# Side-chain substitutions in a minibinder against ShcF

The target is ShcF, a type III chaperone from the Pseudomonas syringae group: MKNSFDLLVDGLAKDYSMPNLPNKKHDNEVYCFTFQSGLEVKIYQDDCRWVHFAATIGKLQDASNDTLSHALQLNNFSLGKPFFTFGMNEEKVGVLHTRIPLIEMNAVEMRKVFEDLLDVAGGIKATFKLS

The starting binder has 85 residues: GNYMTIISKTAQGNAVVVPLDFFKEGDVEKVKIEIENETKGESATVTASRDDEEKIREFLEDFFDENGLDDENFLESILRNAVKR

A model of the two together, with the target as the first chain:
Amino acid sequence: MKNSFDLLVDGLAKDYSMPNLPNKKHDNEVYCFTFQSGLEVKIYQDDCRWVHFAATIGKLQDASNDTLSHALQLNNFSLGKPFFTFGMNEEKVGVLHTRIPLIEMNAVEMRKVFEDLLDVAGGIKATFKLS
Amino acid sequence: GNYMTIISKTAQGNAVVVPLDFFKEGDVEKVKIEIENETKGESATVTASRDDEEKIREFLEDFFDENGLDDENFLESILRNAVKR
């Protein structure tokens, strides 16, 4: 049976004309939205009822200290919401992440966070030439 | 996660959903990949070791070809999530 989180993800998929989500068979499901640009957004909830949005943007081509320092500056303090953090794994694959308590989520906020994430991720992809 | 659903709308207007079910048989990590093109009503399933990139890639390429899907980023996204790194 779909919970409130699953219903919010269903609504998001519909807003983007994505396929109907299958009947839920597992308690711990990761939803992964893929785009023709190569951006990939994973949405899941954790054990503390936080909703996570993680955009996998691509691999950094230039690993110079200047480039890495510039990337770290993306995490400068901001009063903006949601607060996105940018990180890279050991293979220099960039990930843009945020989390929001499920209790604060509704269909409007889910769409806003998702759209904001895509917009910021797209800018990072272009600026740092991730692929 | 033990279960992931990958969701896409391709440039060709196809609505594709791909449930991935991750499990182990002994020490071998495996994935069951179900791929469905909701727009055309076509579906296919494979179960493979997560180490067997060639088998998984061939399965995806065959489905994409049969469905007229020309979306390399989407295929690579499925493959990246299905194959053990």

The binder's first strand pairs with the ShcF strand running from Val30 to Thr34. Its second strand covers the target loop around Pro19, and its second helix faces target Gln36, Glu40 and Lys42. All structures and binding effects here are computed, not measured. Each variant is compared with the parent sequence, the best design up to that point.

## V46I

V46I makes the modelled interaction much weaker. Binder Val46, in the fourth strand, has no lasting contact with ShcF, and the variant has no reliable pose. The extra methyl group may disturb the binder's own packing, but the contacts offer no explanation.

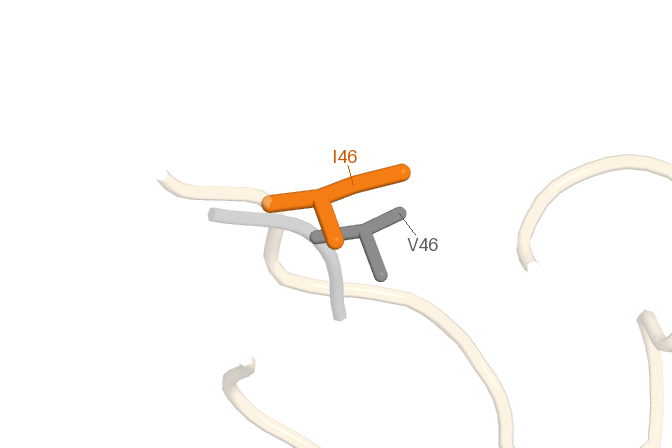
V46I, with no target residue near enough to draw; close-ups show old side chains in gray, new ones in orange and target residues in blue. Each close-up shows one of several predicted models, with close polar atoms joined by dashes; the discussion ignores those that don't recur across predictions.

## M4N

With M4N, the modelled interaction weakens. Binder Met4 lies against target Val30, Cys32 and Lys42, whereas asparagine turns to His26 and hydrogen-bonds to Glu29. A short polar side chain probably covers the original, largely nonpolar patch poorly.

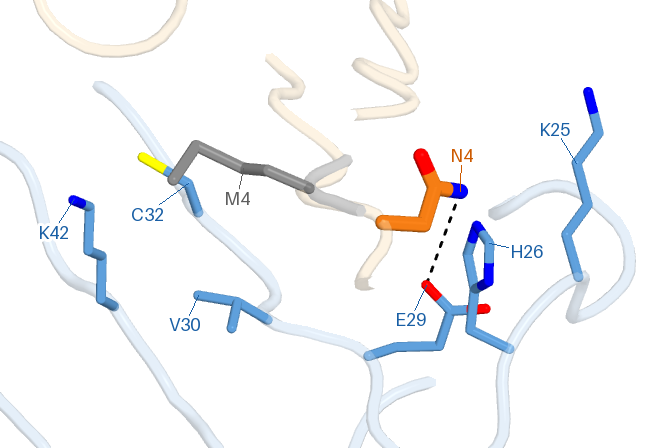
M4N with target His26, Glu29, Val30, Cys32 and Lys42.

## A11G

A11G leaves the modelled interaction essentially unchanged, and the parent sequence stays. Either residue in this binder loop only grazes target Gln36, so the methyl group seems to contribute little.

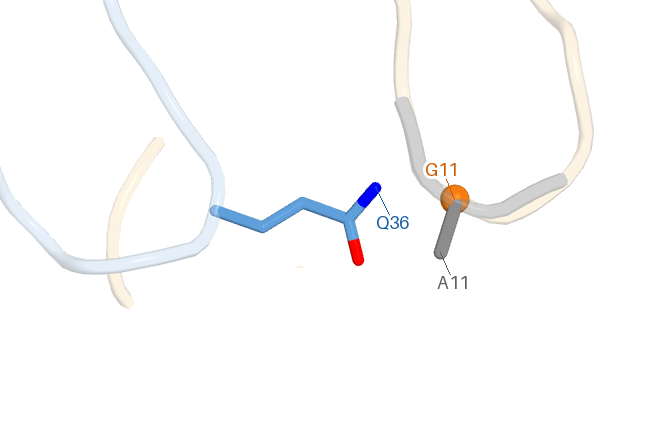
A11G beside target Gln36.

## D71Y

The modelled interaction is far weaker with D71Y. Binder Asp71 sits in a loop, just brushing target Gln36, and the variant cannot be placed confidently. An aromatic ring may suit this polar edge badly, though so faint a contact cannot establish the cause.

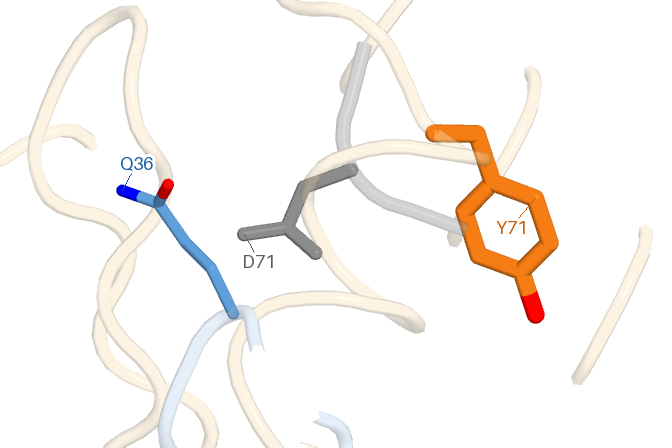
D71Y laid onto the parent's pose, near target Gln36.

## M4F

M4F weakens the modelled interaction. Phenylalanine keeps methionine's contacts with target Val30 and Lys42 but misses Cys32, and binder Ile7 loses a hydrogen bond to target Thr34. Hydrophobicity alone seems insufficient here, with a flexible chain fitting better than a rigid ring.

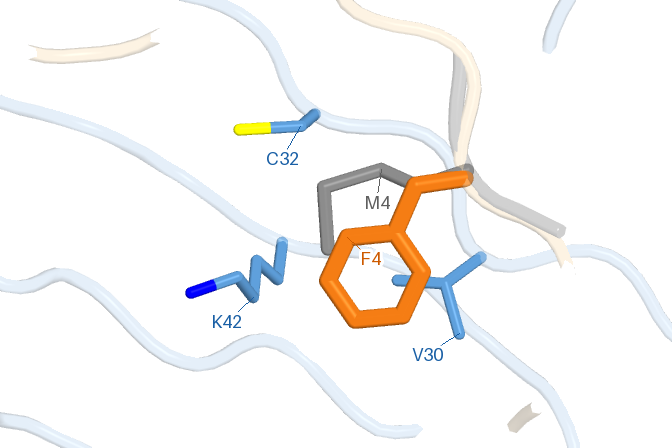
M4F with target Val30, Cys32 and Lys42.

## M4W/K9L

Combining M4W and K9L gives a weaker modelled interaction. Tryptophan also misses target Cys32, while binder position 9, further along the first strand, trades contact with target Ser17 for Met18. The result echoes M4F, but either substitution could be responsible.

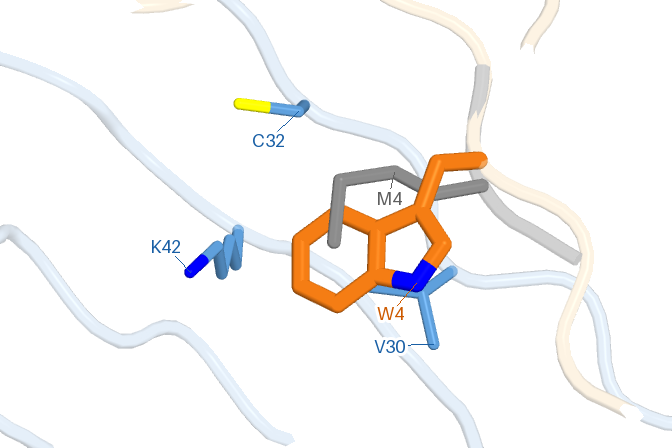
M4W with target Val30, Cys32 and Lys42.

## E38H

E38H strengthens the modelled interaction and joins the parent sequence. In this binder loop, glutamate touches target Pro19 and hydrogen-bonds to the Asn20 backbone. Histidine keeps only the proline contact, where a flat ring may sit better than a carboxylate. Binder Ile7 also gains contact with target Tyr31.

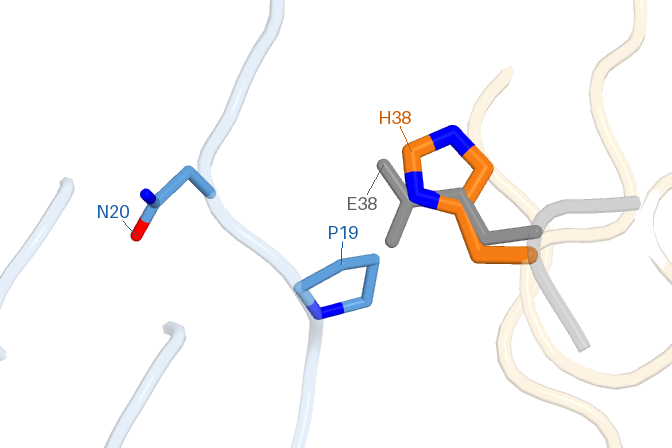
E38H with target Pro19 and Asn20.

## V16I/V17I

The modelled interaction gets stronger with V16I/V17I, and both are carried forward. In the binder's second strand, position 17 extends its reach from target Pro22 to Met18 and Pro19, while position 16 goes from no stable contact to skimming Met18. Binder Lys9 and Ala15 now meet Met18 too. Fuller coverage of this hydrophobic loop plausibly helps, though neither substitution is tested alone.

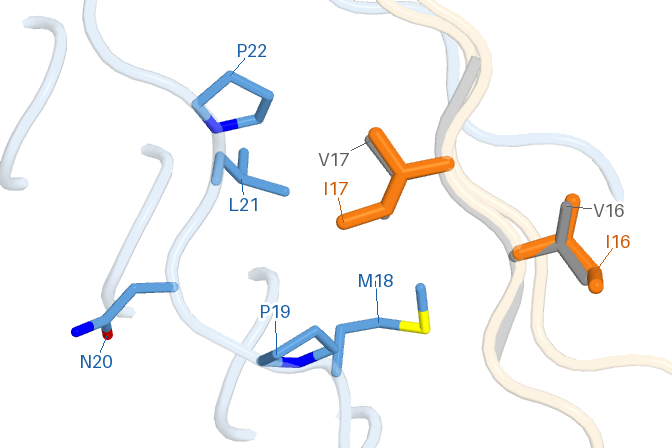
V16I/V17I with target Met18, Pro19, Asn20, Leu21 and Pro22.

## S77Y/R85K

S77Y/R85K sharply weakens the modelled interaction and yields no dependable pose. In the parent, helix residue Ser77 nestles against target Thr34 and hydrogen-bonds to Glu40, while the binder's terminal Arg85 pairs with target Glu91. Lysine preserves the charge, so crowding by tyrosine is the likelier, though unproven, cause.

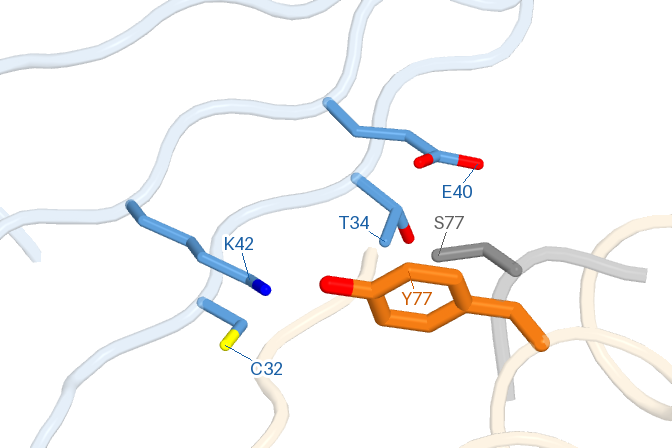
S77Y with target Cys32, Thr34, Glu40 and Lys42.

## M4A/I7F

A much weaker modelled interaction follows M4A/I7F. Alanine is too short to retain methionine's packing on target Val30, Cys32 and Lys42. Phenylalanine keeps binder Ile7's contacts with target Met18, Leu21, Tyr31 and Phe33, and adds Ala13. The uncovered patch, a crowded pocket or both could account for the loss.

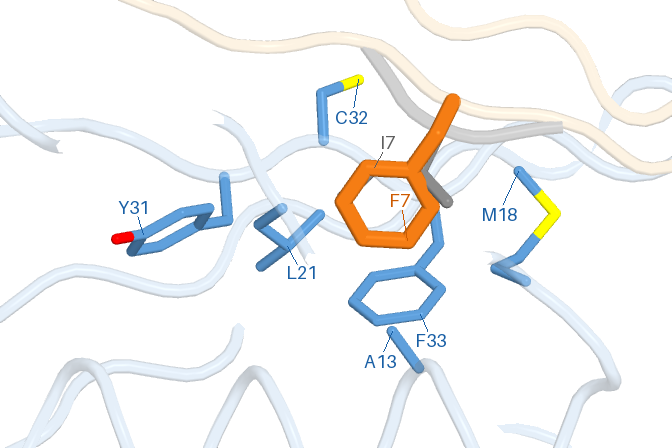
I7F with target Ala13, Met18, Leu21, Tyr31 and Phe33.

## K9E

K9E makes the modelled interaction weaker. Binder Lys9 hydrogen-bonds to the target's Ser17 backbone and rests on Met18. Glutamate instead meets Tyr16 and Phe35 and forms a backbone bond with Thr34. A carboxylate cannot donate a hydrogen bond as lysine does, which may be why it leaves the loop.

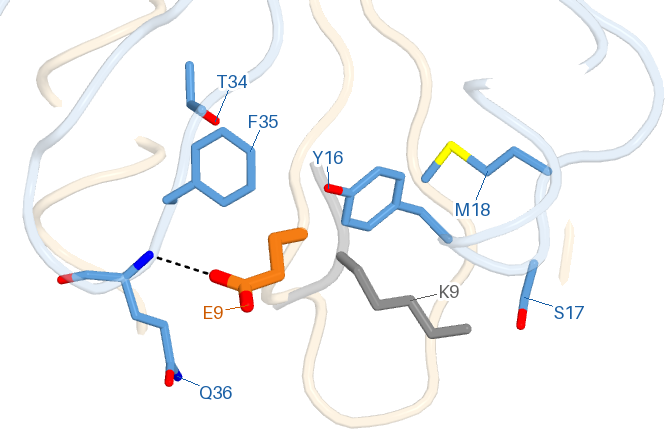
K9E with target Tyr16, Ser17, Met18, Thr34 and Phe35.

## S8F/D71E

With S8F/D71E, the modelled interaction grows stronger, and both enter the parent sequence. Binder position 8 swaps a hydrogen bond to target Thr34 for packing against it. Glutamate, longer than aspartate but equally charged, reaches target Gln36 and hydrogen-bonds to it. Binder Asn73 and Phe74 gain contacts with target Ser37 and Thr34 respectively, suggesting a better-seated helix, though the credit cannot be divided.

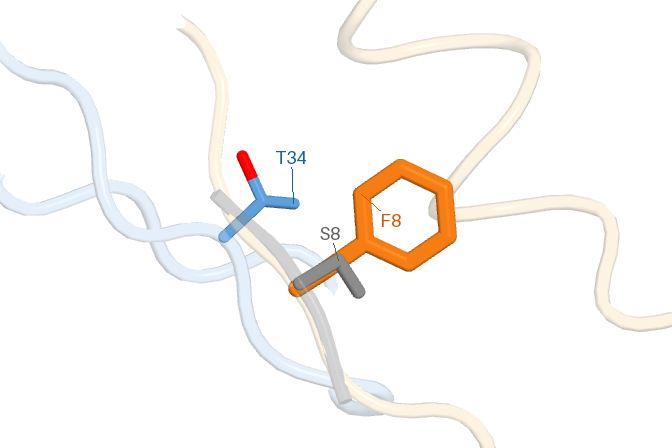
S8F against target Thr34.

## H38Y/N81F

H38Y/N81F leaves the modelled interaction far weaker. Tyrosine retains histidine's contact with target Pro19. On the binder helix, phenylalanine replaces Asn81's hydrogen bonds to target Glu40 and Lys42 with packing on those residues and Cys32. Binder Met4 and Ile6 lose Cys32, so the ring may be displacing the strand.

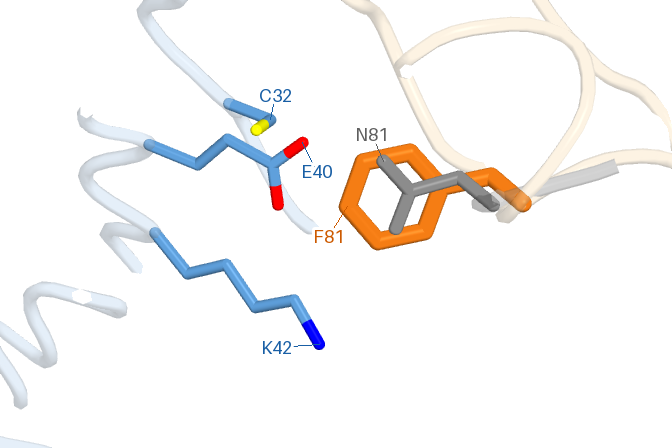
N81F with target Cys32, Glu40 and Lys42.

## N81I

On its own, N81I greatly weakens the modelled interaction. Isoleucine hardly reaches target Cys32 and Glu40, and cannot replace asparagine's hydrogen bonds. Binder Ile6 again loses target Cys32. Both hydrophobic replacements thus point to a need for a polar partner beside the charged Glu40 and Lys42.

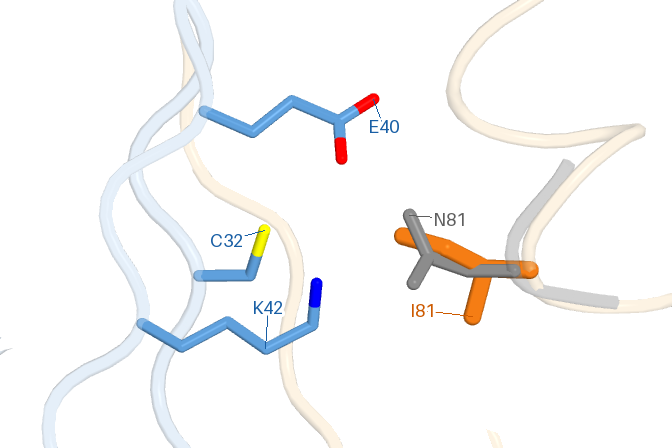
N81I with target Cys32, Glu40 and Lys42.

## I7F/F74W

The modelled interaction drops steeply with I7F/F74W. Phenylalanine preserves isoleucine's contacts, and tryptophan keeps binder Phe74's hold on target Thr34, Phe35 and Gln36, adding a hydrogen bond to the Phe35 backbone. However, binder Phe8 loses its packing on Thr34, and Ser77 its hydrogen bond there. Excess bulk is a plausible cause, but I7F is never tested alone.

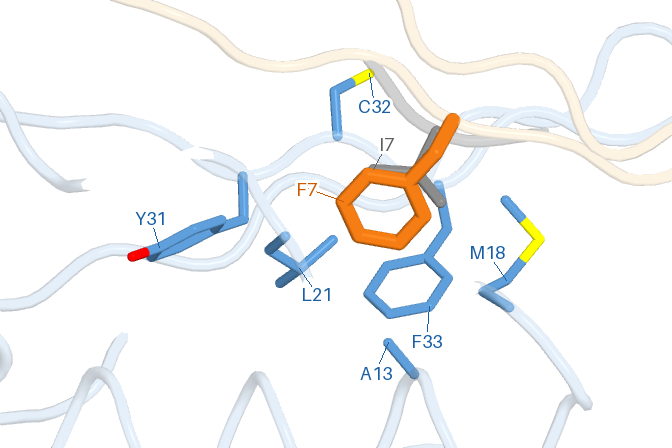
I7F with target Met18, Leu21, Tyr31 and Phe33.

## Y3L/F74L

Y3L/F74L results in a weaker modelled interaction. Near the start of the binder's first strand, leucine keeps Tyr3's contacts with target His26 and Glu29 but misses Lys25. At position 74, it loses all of phenylalanine's steady contacts. The smaller side chains probably leave gaps, with their separate costs unknown.

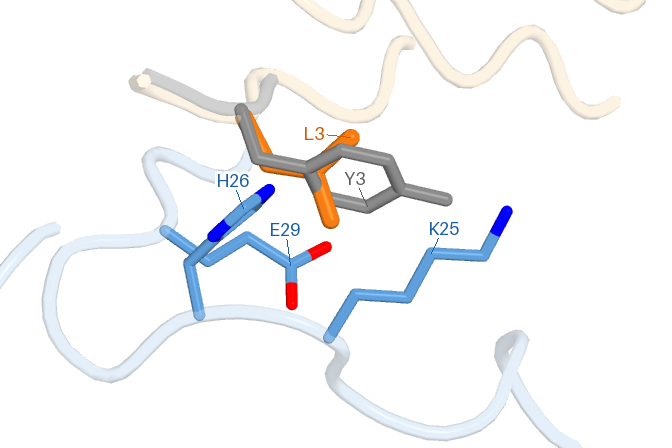
Y3L with target Lys25, His26 and Glu29.

## T5G

T5G weakens the modelled interaction. Glycine maintains the backbone pairing with target Val30 and Cys32 but gives up binder Thr5's packing on Pro22 and hydrogen bond to Glu29. Threonine appears to suit this mixed surface, offering both a methyl and a hydroxyl, and it favors strand geometry.

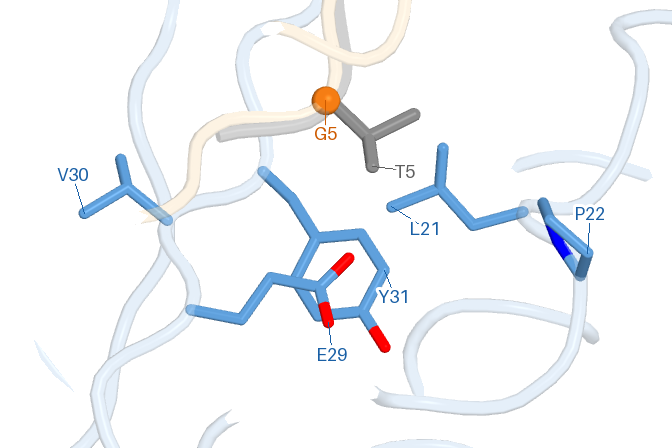
T5G with target Pro22, Glu29 and Val30.

## I7L/F8N

The modelled interaction is weaker with I7L/F8N. Leucine stays in isoleucine's pocket but loses target Tyr31, while asparagine replaces binder Phe8's packing on target Thr34 with hydrogen bonds. Binder Glu71 also lets go of target Gln36. The new polar contacts apparently do not compensate, though either substitution may be at fault.

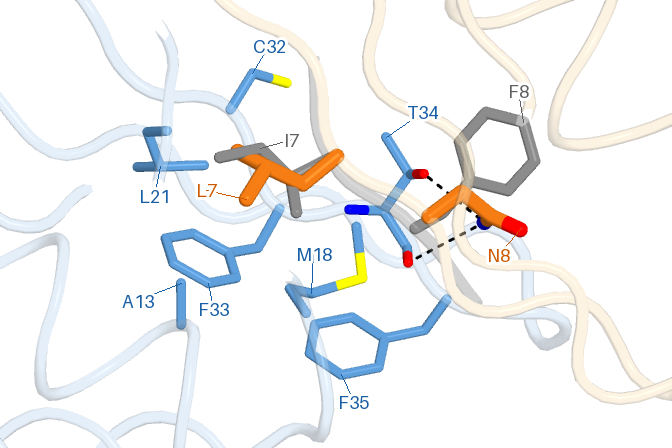
I7L/F8N with target Met18, Leu21, Phe33 and Thr34.

## What ShcF wants from a binder

The best design carries S8F/V16I/V17I/E38H/D71E. Its predicted interface is confident, and its modelled interaction is much stronger than that of the starting binder.

Its sequence is: GNYMTIIFKTAQGNAIIVPLDFFKEGDVEKVKIEIENHTKGESATVTASRDDEEKIREFLEDFFDENGLDEENFLESILRNAVKR

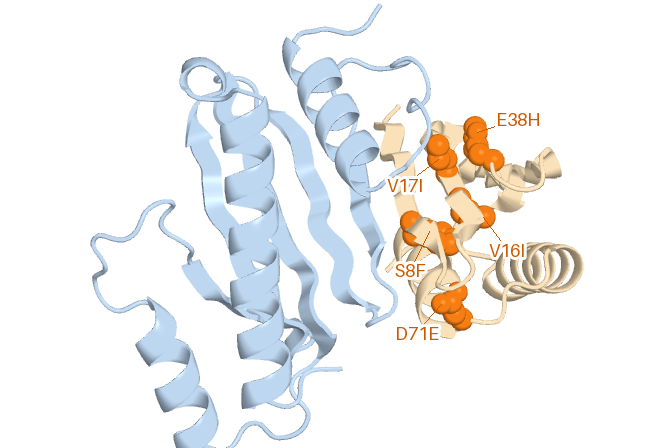
The final complex, with ShcF in pale blue, the binder in pale orange and substituted side chains as orange spheres.

The predictions favor a binder strand paired with target Val30, Cys32 and Thr34 and carrying closely fitted side chains. Flexible Met4 covers target Val30 and Cys32, Thr5 bridges Pro22 and Glu29, and Ile7 occupies the pocket between Met18 and Phe33. Over the target loop from Ser17 to Pro22, they favor the binder's hydrogen-bond donor Lys9, the ring of His38 and the paired isoleucines at 16 and 17.

Around target Thr34 and Gln36, the preferred combination is binder Phe8 and Phe74 for packing, with Glu71 for hydrogen bonding. Facing target Glu40 and Lys42, the binder helix fares best with small, polar Ser77 and Asn81, although the evidence for Ser77 comes from a double substitution.

The predictions argue against hydrophobic residues at binder position 81, rings or short side chains at 4, glycine at 5, glutamate at 9 and tyrosine at 71. Extra bulk at 7, 74 and 77 is suspect, and even Val46, away from the interface, is best left alone.